Interviewer: The target is a response regulator transcription factor from Vibrio.

Target sequence: MDVYIIDDDPILLRSLSLLMEDQGYQVNSYLDADTFLAEVIFTLKPACLVLDLRMPKTSGVELYLQIQNEVEHWSTIFLTGHGEIHTAVEMVKKGAFEFLQKPVDIDTLLSIVHNAMKNSELKTQLKKMTAQLTDREQQILKYLTLGFSTKEISSHVDISIKTVEFHRANIRQKMNLKEYKYLMLNL

Starting minibinder sequence: MTPRERFHQLIEIAVYFPDRDKALYFEWFEKVKAQYEYLVKNGLAGQKYKDLYMMLKRDVENS

This is the structural model for those sequences.
């Protein structure tokens, strides 16, 4: 399973990379955001991104926001320095998995990377389940997972009850809706 | 914590200090060095661990 590490400190980058390799991860390491962006191939596979929050030129925050649509199924852990905790909390609110303050406690990092990878596996499975849905079907699915009735969906989406039932039947034919709802609860 | 994990922990702490306190940075490097020597003694220091130690050592010598 892939771990991506982006940190502008070459000693920390080498140390974290070797630590993750010793855990059995496939490690992809970068000294800056530009090198990462030039080399990365985004695939529908689980991954954990260990991302330094403050870097020259392109910060970890800027990078995360730039790639977040490509990596919705990845789990991102921010490494933060002194005075950056408020920014790290905001990134978790915006979808990052977790943050750790430097100097990083190694036992805590290993535990969080393990859990981040499990979370990424689940998000990847959910994304694969919806891959064959139309845009309209994905819109309807969101309401179904929130427990909305056919009548409520009809009103929110401004389509007939009959049309909602048609889309619901198509979703049921293309994917296991019961399994999808179950996995969503485990997020 | 394994001996290799302790080595990485000491590096995290040592690198944290370079701009704050040179005396403390050197003190922590001595702990990193002692742990590296322990890894060598116990057959846990391969080429990748040696390369990492030498990177830190060079950084200390140039500070």
């Amino acid at each position: 399973m892939d771990v991506y590490i982006i940190d502008d400190d070459p000693i920390l980058l080498r140390s974290l990379s070797l630590l993750m390799e010793d855990q059995g991860y496939q490690v992809n390491s970068y000294l800056d955001a530009d090198t990462f962006l030039a080399e990365v191939i985004f695939t529908l596979k689980p991954a954990c991104l260990v991302l330094d929050l403050r870097m020259p030129k392109t910060s970890g925050v800027e990078l995360y926001l730039q790639i977040q649509n490509e990596v919705e199924h990845w789990s991102t852990i921010f490494l933060t320095g002194h005075g950056e905790i408020h920014t790290a909390v905001e990134m978790v609110k915006k979808g990052a998995f977790e943050f750790l303050q430097k100097p990083v406690d190694i036992d805590t990092l290993l535990s969080i990377v393990h859990n981040a990878m499990k979370n990424s596996e689940l998000k990847t499975q959910l994304k694969k389940m919806t891959a064959q849905l139309t845009d309209r079907e994905q819109q309807i699915l969101k309401y179904l997972t929130l427990g909305f009735s056919t009548k409520e969906i009809s009103s929110h989406v401004d389509i007939s009850i009959k049309t909602v039932e048609f889309h619901r039947a198509n979703i049921r034919q293309k994917m296991n809706l019961k399994e999808y709802k179950y996995l969503m609860l485990n997020l | 914590m394994t001996p290799r994990e302790r080595f990485h922990q000491l590096i995290e702490i040592a690198v944290y200090f370079p701009d704050r306190d040179k005396a403390l940075y050197f003190e922590w490097f001595e702990k990193v060095k002692a742990q590296y020597e322990y890894l060598v003694k116990n057959g846990l220091a391969g080429q990748k661990y040696k390369d990492l130690y030498m990177m830190l050592k060079r950084d200390v010598e140039n500070s």

Designer: All structures and binding effects here are model predictions, so experiments might show something different.

Interviewer: Binder L52, in helix 3, rests against the target's R14 and S15. Suppose someone swaps in L52I. Is that a predicted upgrade for binding?

Designer: No, a large downgrade, with no reliable placement on the target. Isoleucine is just as hydrophobic, but it branches nearer the backbone, which may spoil the fit. The starting design remains the running best.

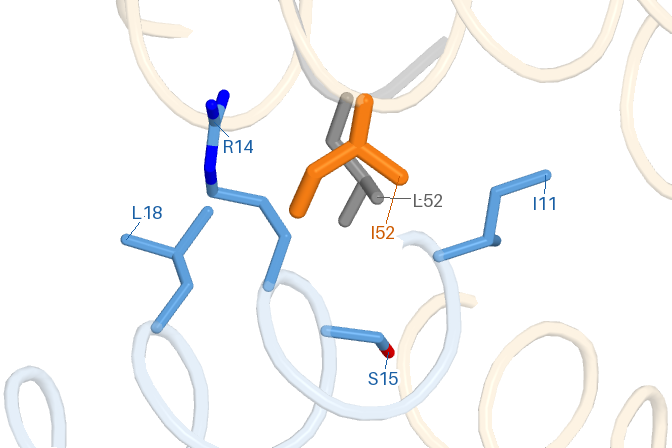
L52I laid onto the earlier design's pose near target I11, R14, S15 and L18, with the old side chain gray, the new one orange and target residues blue. Here and below, any dashes link polar atoms that lie close in one sampled model; the text follows the consensus of the predictions, so the two can differ.

Interviewer: Binder R20 sits in a loop and only grazes target H82. R20N: good idea or bad idea for predicted binding?

Designer: Bad idea; predicted binding drops sharply, and the complex becomes uncertain. So faint a contact doesn't explain that. The edit is dropped.

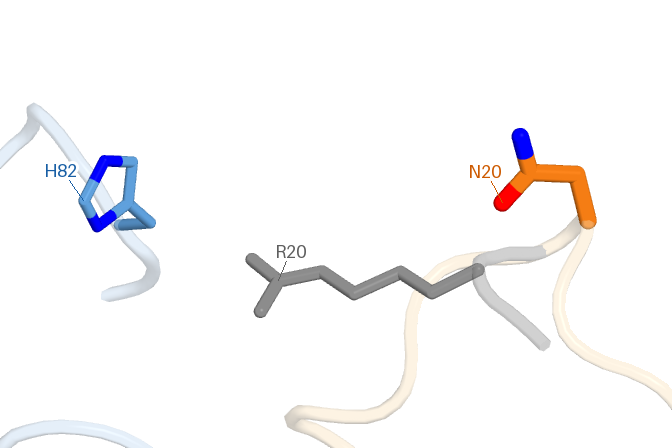
R20N overlaid on the earlier design's pose, with target H82.

Interviewer: In helix 1, binder R4 forms a salt bridge with target D22. True or false: R4Q strengthens modelled binding.

Designer: False; it gets much weaker, with no trustworthy pose. Neutral glutamine can't form that bridge, which may matter in this design, though one edit can't show that the pairing is essential. R4 stays.

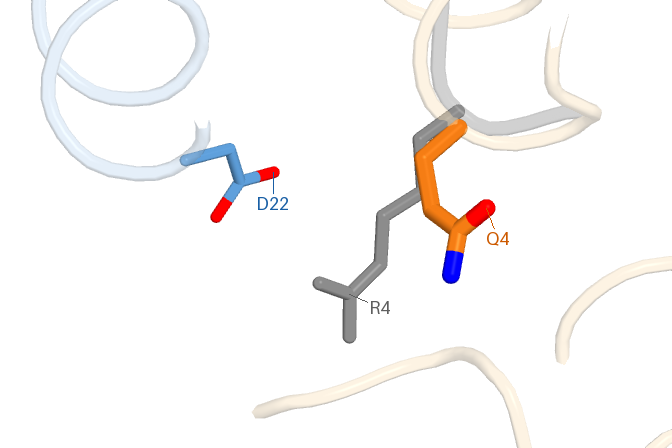
R4Q placed on the earlier design's pose, with target D22.

Interviewer: Binder E5, also in helix 1, touches target I106 and L110, and lies near the like charge of D107. Is the E5D variant expected to bind more tightly than the running best?

Designer: No, far less tightly, and its position on the target is unresolved. Aspartate keeps the negative charge while offering less carbon to the hydrophobic neighbours, probably a poor trade. It also favors helices less. E5 is retained.

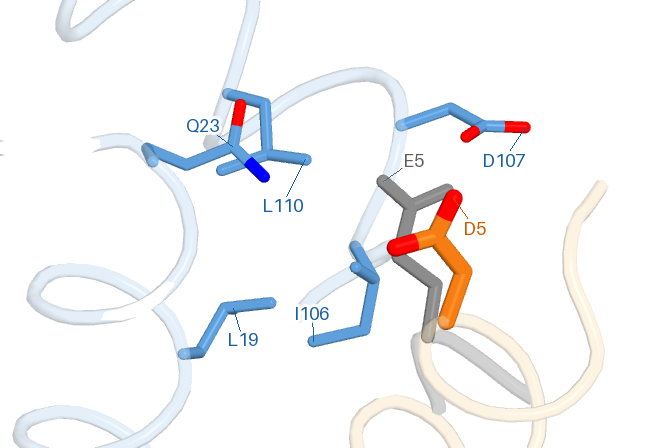
E5D superimposed on the earlier design's pose, among target L19, Q23, I106, D107 and L110.

Interviewer: Binder K48, in helix 3, lies against target L18 and makes a salt bridge with E21. Does K48Y give better predicted affinity than the running best?

Designer: No, much poorer, and no convincing complex emerges. Lysine offers a carbon chain to the leucine and a positive tip to the glutamate. Tyrosine is bulkier and uncharged, so it likely can't do both jobs. The edit is discarded.

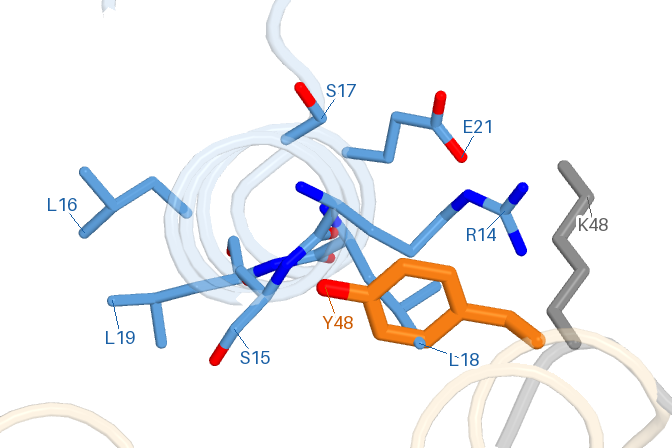
K48Y laid onto the earlier design's pose, near target R14, L18 and E21.

Interviewer: Binder H8, in helix 1, hydrogen-bonds to target S15, including its backbone, and nestles among S15, L18, L19 and I106. Would H8R be an upgrade in the predictions?

Designer: No, a steep downgrade, without a dependable binding arrangement. These surroundings are mostly hydrophobic, and a long, charged arginine is probably hard to accommodate there. The starting design still leads.

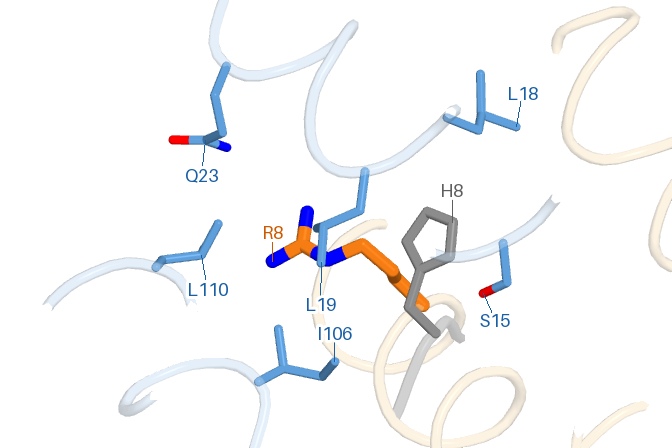
H8R overlaid on the earlier design's pose, with target S15, L18, L19 and I106.

Interviewer: Binder L56, in helix 3, contacts target I11. Is L56M a good or bad idea for modelled affinity?

Designer: Bad idea; it falls a long way, and the docking is unclear. Methionine is longer and more flexible, so it may fit I11 less snugly, although that hardly accounts for so large a loss. L56 stays.

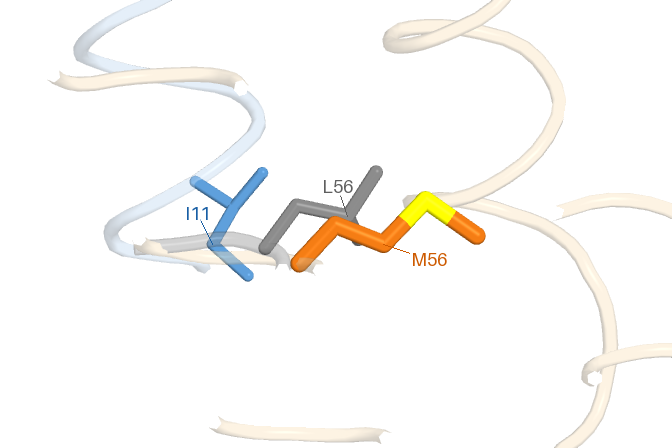
L56M placed on the earlier design's pose, beside target I11.

Interviewer: Binder Y16, in helix 1, leans on K102 and P103 in a target loop. True or false: Y16F strengthens predicted binding.

Designer: True, predicted binding improves. F16 keeps both contacts and also touches target H82. The ring seems to be the useful part, and removing the hydroxyl may let it settle without burying a polar group. This candidate becomes the running best.

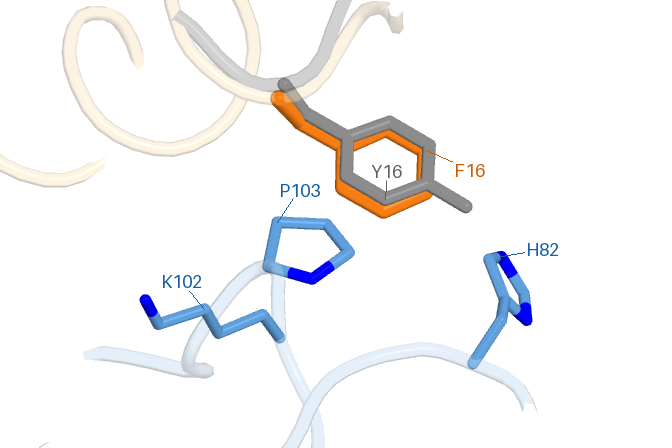
Close-up of Y16F with target H82, K102 and P103.

Interviewer: Back to binder L52, against target R14 and S15. With F16 in place, is the L52Q variant modelled to bind more tightly than the running best?

Designer: No, much less tightly, and it finds no clear seat on the target. Polar glutamine and hydrophobic isoleucine both fare badly here, which suggests that leucine's shape matters along with its nonpolar character. The Y16F design carries on.

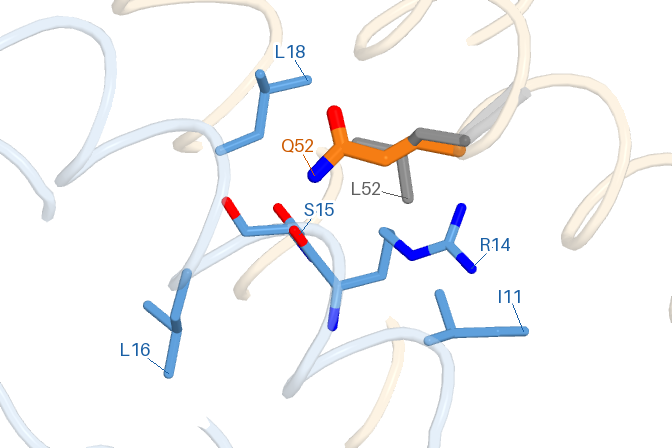
L52Q superimposed on the earlier design's pose, near target I11, R14, S15 and L18.

Interviewer: Binder K48 still touches target L18 and pairs with E21. Does K48L give better computed affinity than the running best?

Designer: No, far poorer, with the pose left in doubt. Leucine could plausibly suit L18, but like tyrosine it has no charge for E21. That shared loss points to the salt bridge as the likely reason. K48 is kept.

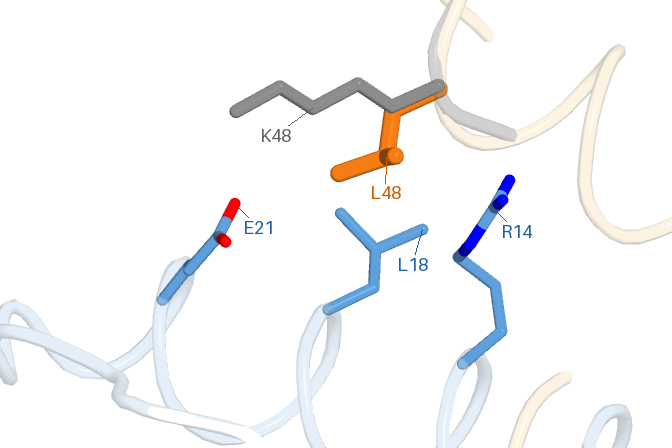
K48L laid onto the earlier design's pose, with target R14, L18 and E21.

Interviewer: Binder D59, in helix 3, sits against target I11. Suppose it is edited to D59S. Is that an expected upgrade for binding?

Designer: No, a major downgrade, and the complex can't be placed reliably. Serine is smaller and may lose touch with I11, but one contact is a thin explanation. The running best is unchanged.

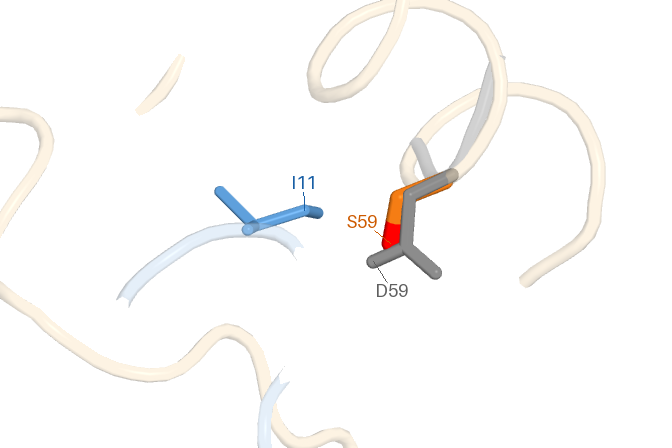
D59S overlaid on the earlier design's pose, beside target I11.

Interviewer: And D59Y, at that same contact with target I11: good idea or bad idea for predicted binding?

Designer: Bad idea; predicted binding drops heavily, again without a credible pose. With both a smaller and a larger neutral residue losing, aspartate's size or charge may matter in a way its contacts don't reveal. D59 remains.

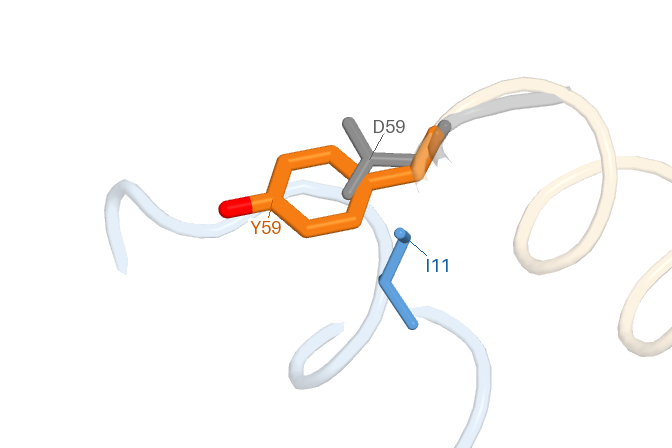
D59Y placed on the earlier design's pose, beside target I11.

Interviewer: Return to binder H8, with its hydrogen bonds to target S15 and its neighbours L18, L19 and I106. True or false: H8F strengthens computed binding.

Designer: True, it improves. F8 touches all four residues but gives up the hydrogen bonds. A nonpolar ring probably suits this hydrophobic patch better than polar histidine or charged arginine. Elsewhere, binder V15 picks up contact with target I11, and binder R4 loses its salt bridge to target D22. That bridge is evidently dispensable here, so it may not be the whole story behind R4Q. The running best now carries H8F/Y16F.

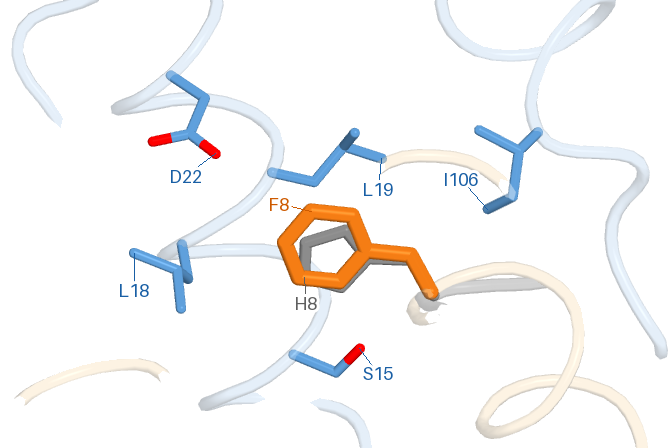
Close-up of H8F with target S15, L18, L19, D22 and I106.

Interviewer: In this running best, binder E5 is close to the like charge of target D107, but no longer rests on I106 or L110. Is the E5I variant predicted to bind more tightly?

Designer: Yes, more tightly. I5 makes contact with target I106, and the clash of charges is gone. Either could help, and aspartate at this position offered neither benefit. The edit joins the running best.

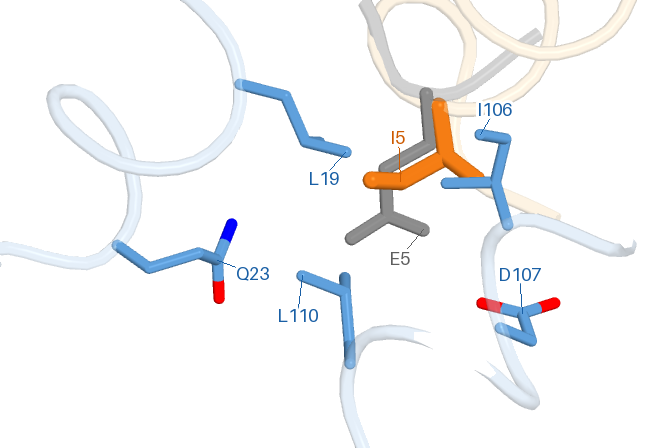
Close-up of E5I with target L19, Q23, I106, D107 and L110.

Interviewer: Binder Q9, in helix 1, hydrogen-bonds to the backbone of target V104 and I106, and also lies against I106. Does Q9V give better modelled affinity than the running best?

Designer: No, much poorer. V9 still touches I106, but its side chain can't make those hydrogen bonds, and binder I5 and F8 both lose their contact with I106. Glutamine probably anchors this stretch of helix so that its hydrophobic neighbours can seat themselves. The edit is rejected.

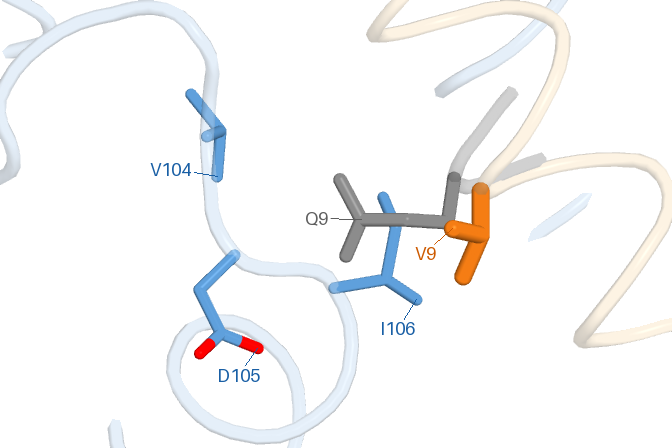
Close-up of Q9V with target V104, D105 and I106.

Interviewer: Which design comes out best overall?

Designer: The one carrying E5I/H8F/Y16F. Its interface is modelled with confidence, and it is predicted to bind far better than the starting design.

Final sequence: MTPRIRFFQLIEIAVFFPDRDKALYFEWFEKVKAQYEYLVKNGLAGQKYKDLYMMLKRDVENS

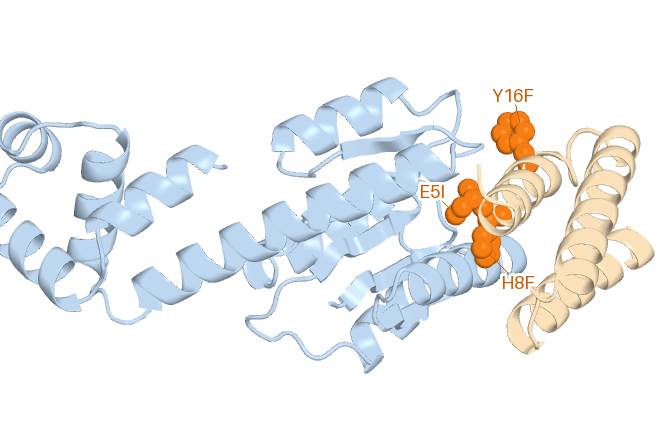
The whole final complex, with the target pale blue, the binder pale orange and the side chains that differ from the start as orange spheres.

Interviewer: So what does this target want from a binder?

Designer: On binder helix 1, the predictions favor nonpolar side chains around a polar anchor. I5 meets target I106, F8 covers the patch of S15, L18, L19 and I106, and F16 lies on K102 and P103. Q9 supplies the anchor by hydrogen-bonding to the target backbone at V104 and I106. Binder E12 also bonds to that backbone at V104, and V15 touches target I11 and L12, though neither was varied.

On helix 3, the predictions favor the original residues wherever alternatives were tried: a positive K48 for target E21, leucine at 52 against R14 and S15, and L56 and D59 beside I11. Binder Y49, contacting target L18 and D22, and M55, contacting P10, I11 and R14, complete that face but are untested.

The predictions disfavor an acid at binder position 5, arginine at 8, and trading the polar interactions of Q9 or K48 for hydrophobic contact alone. Even mild edits such as L52I and L56M fare badly, as do R4Q and R20N for less clear reasons. Most of those losses leave no reliable structure, so their explanations remain tentative.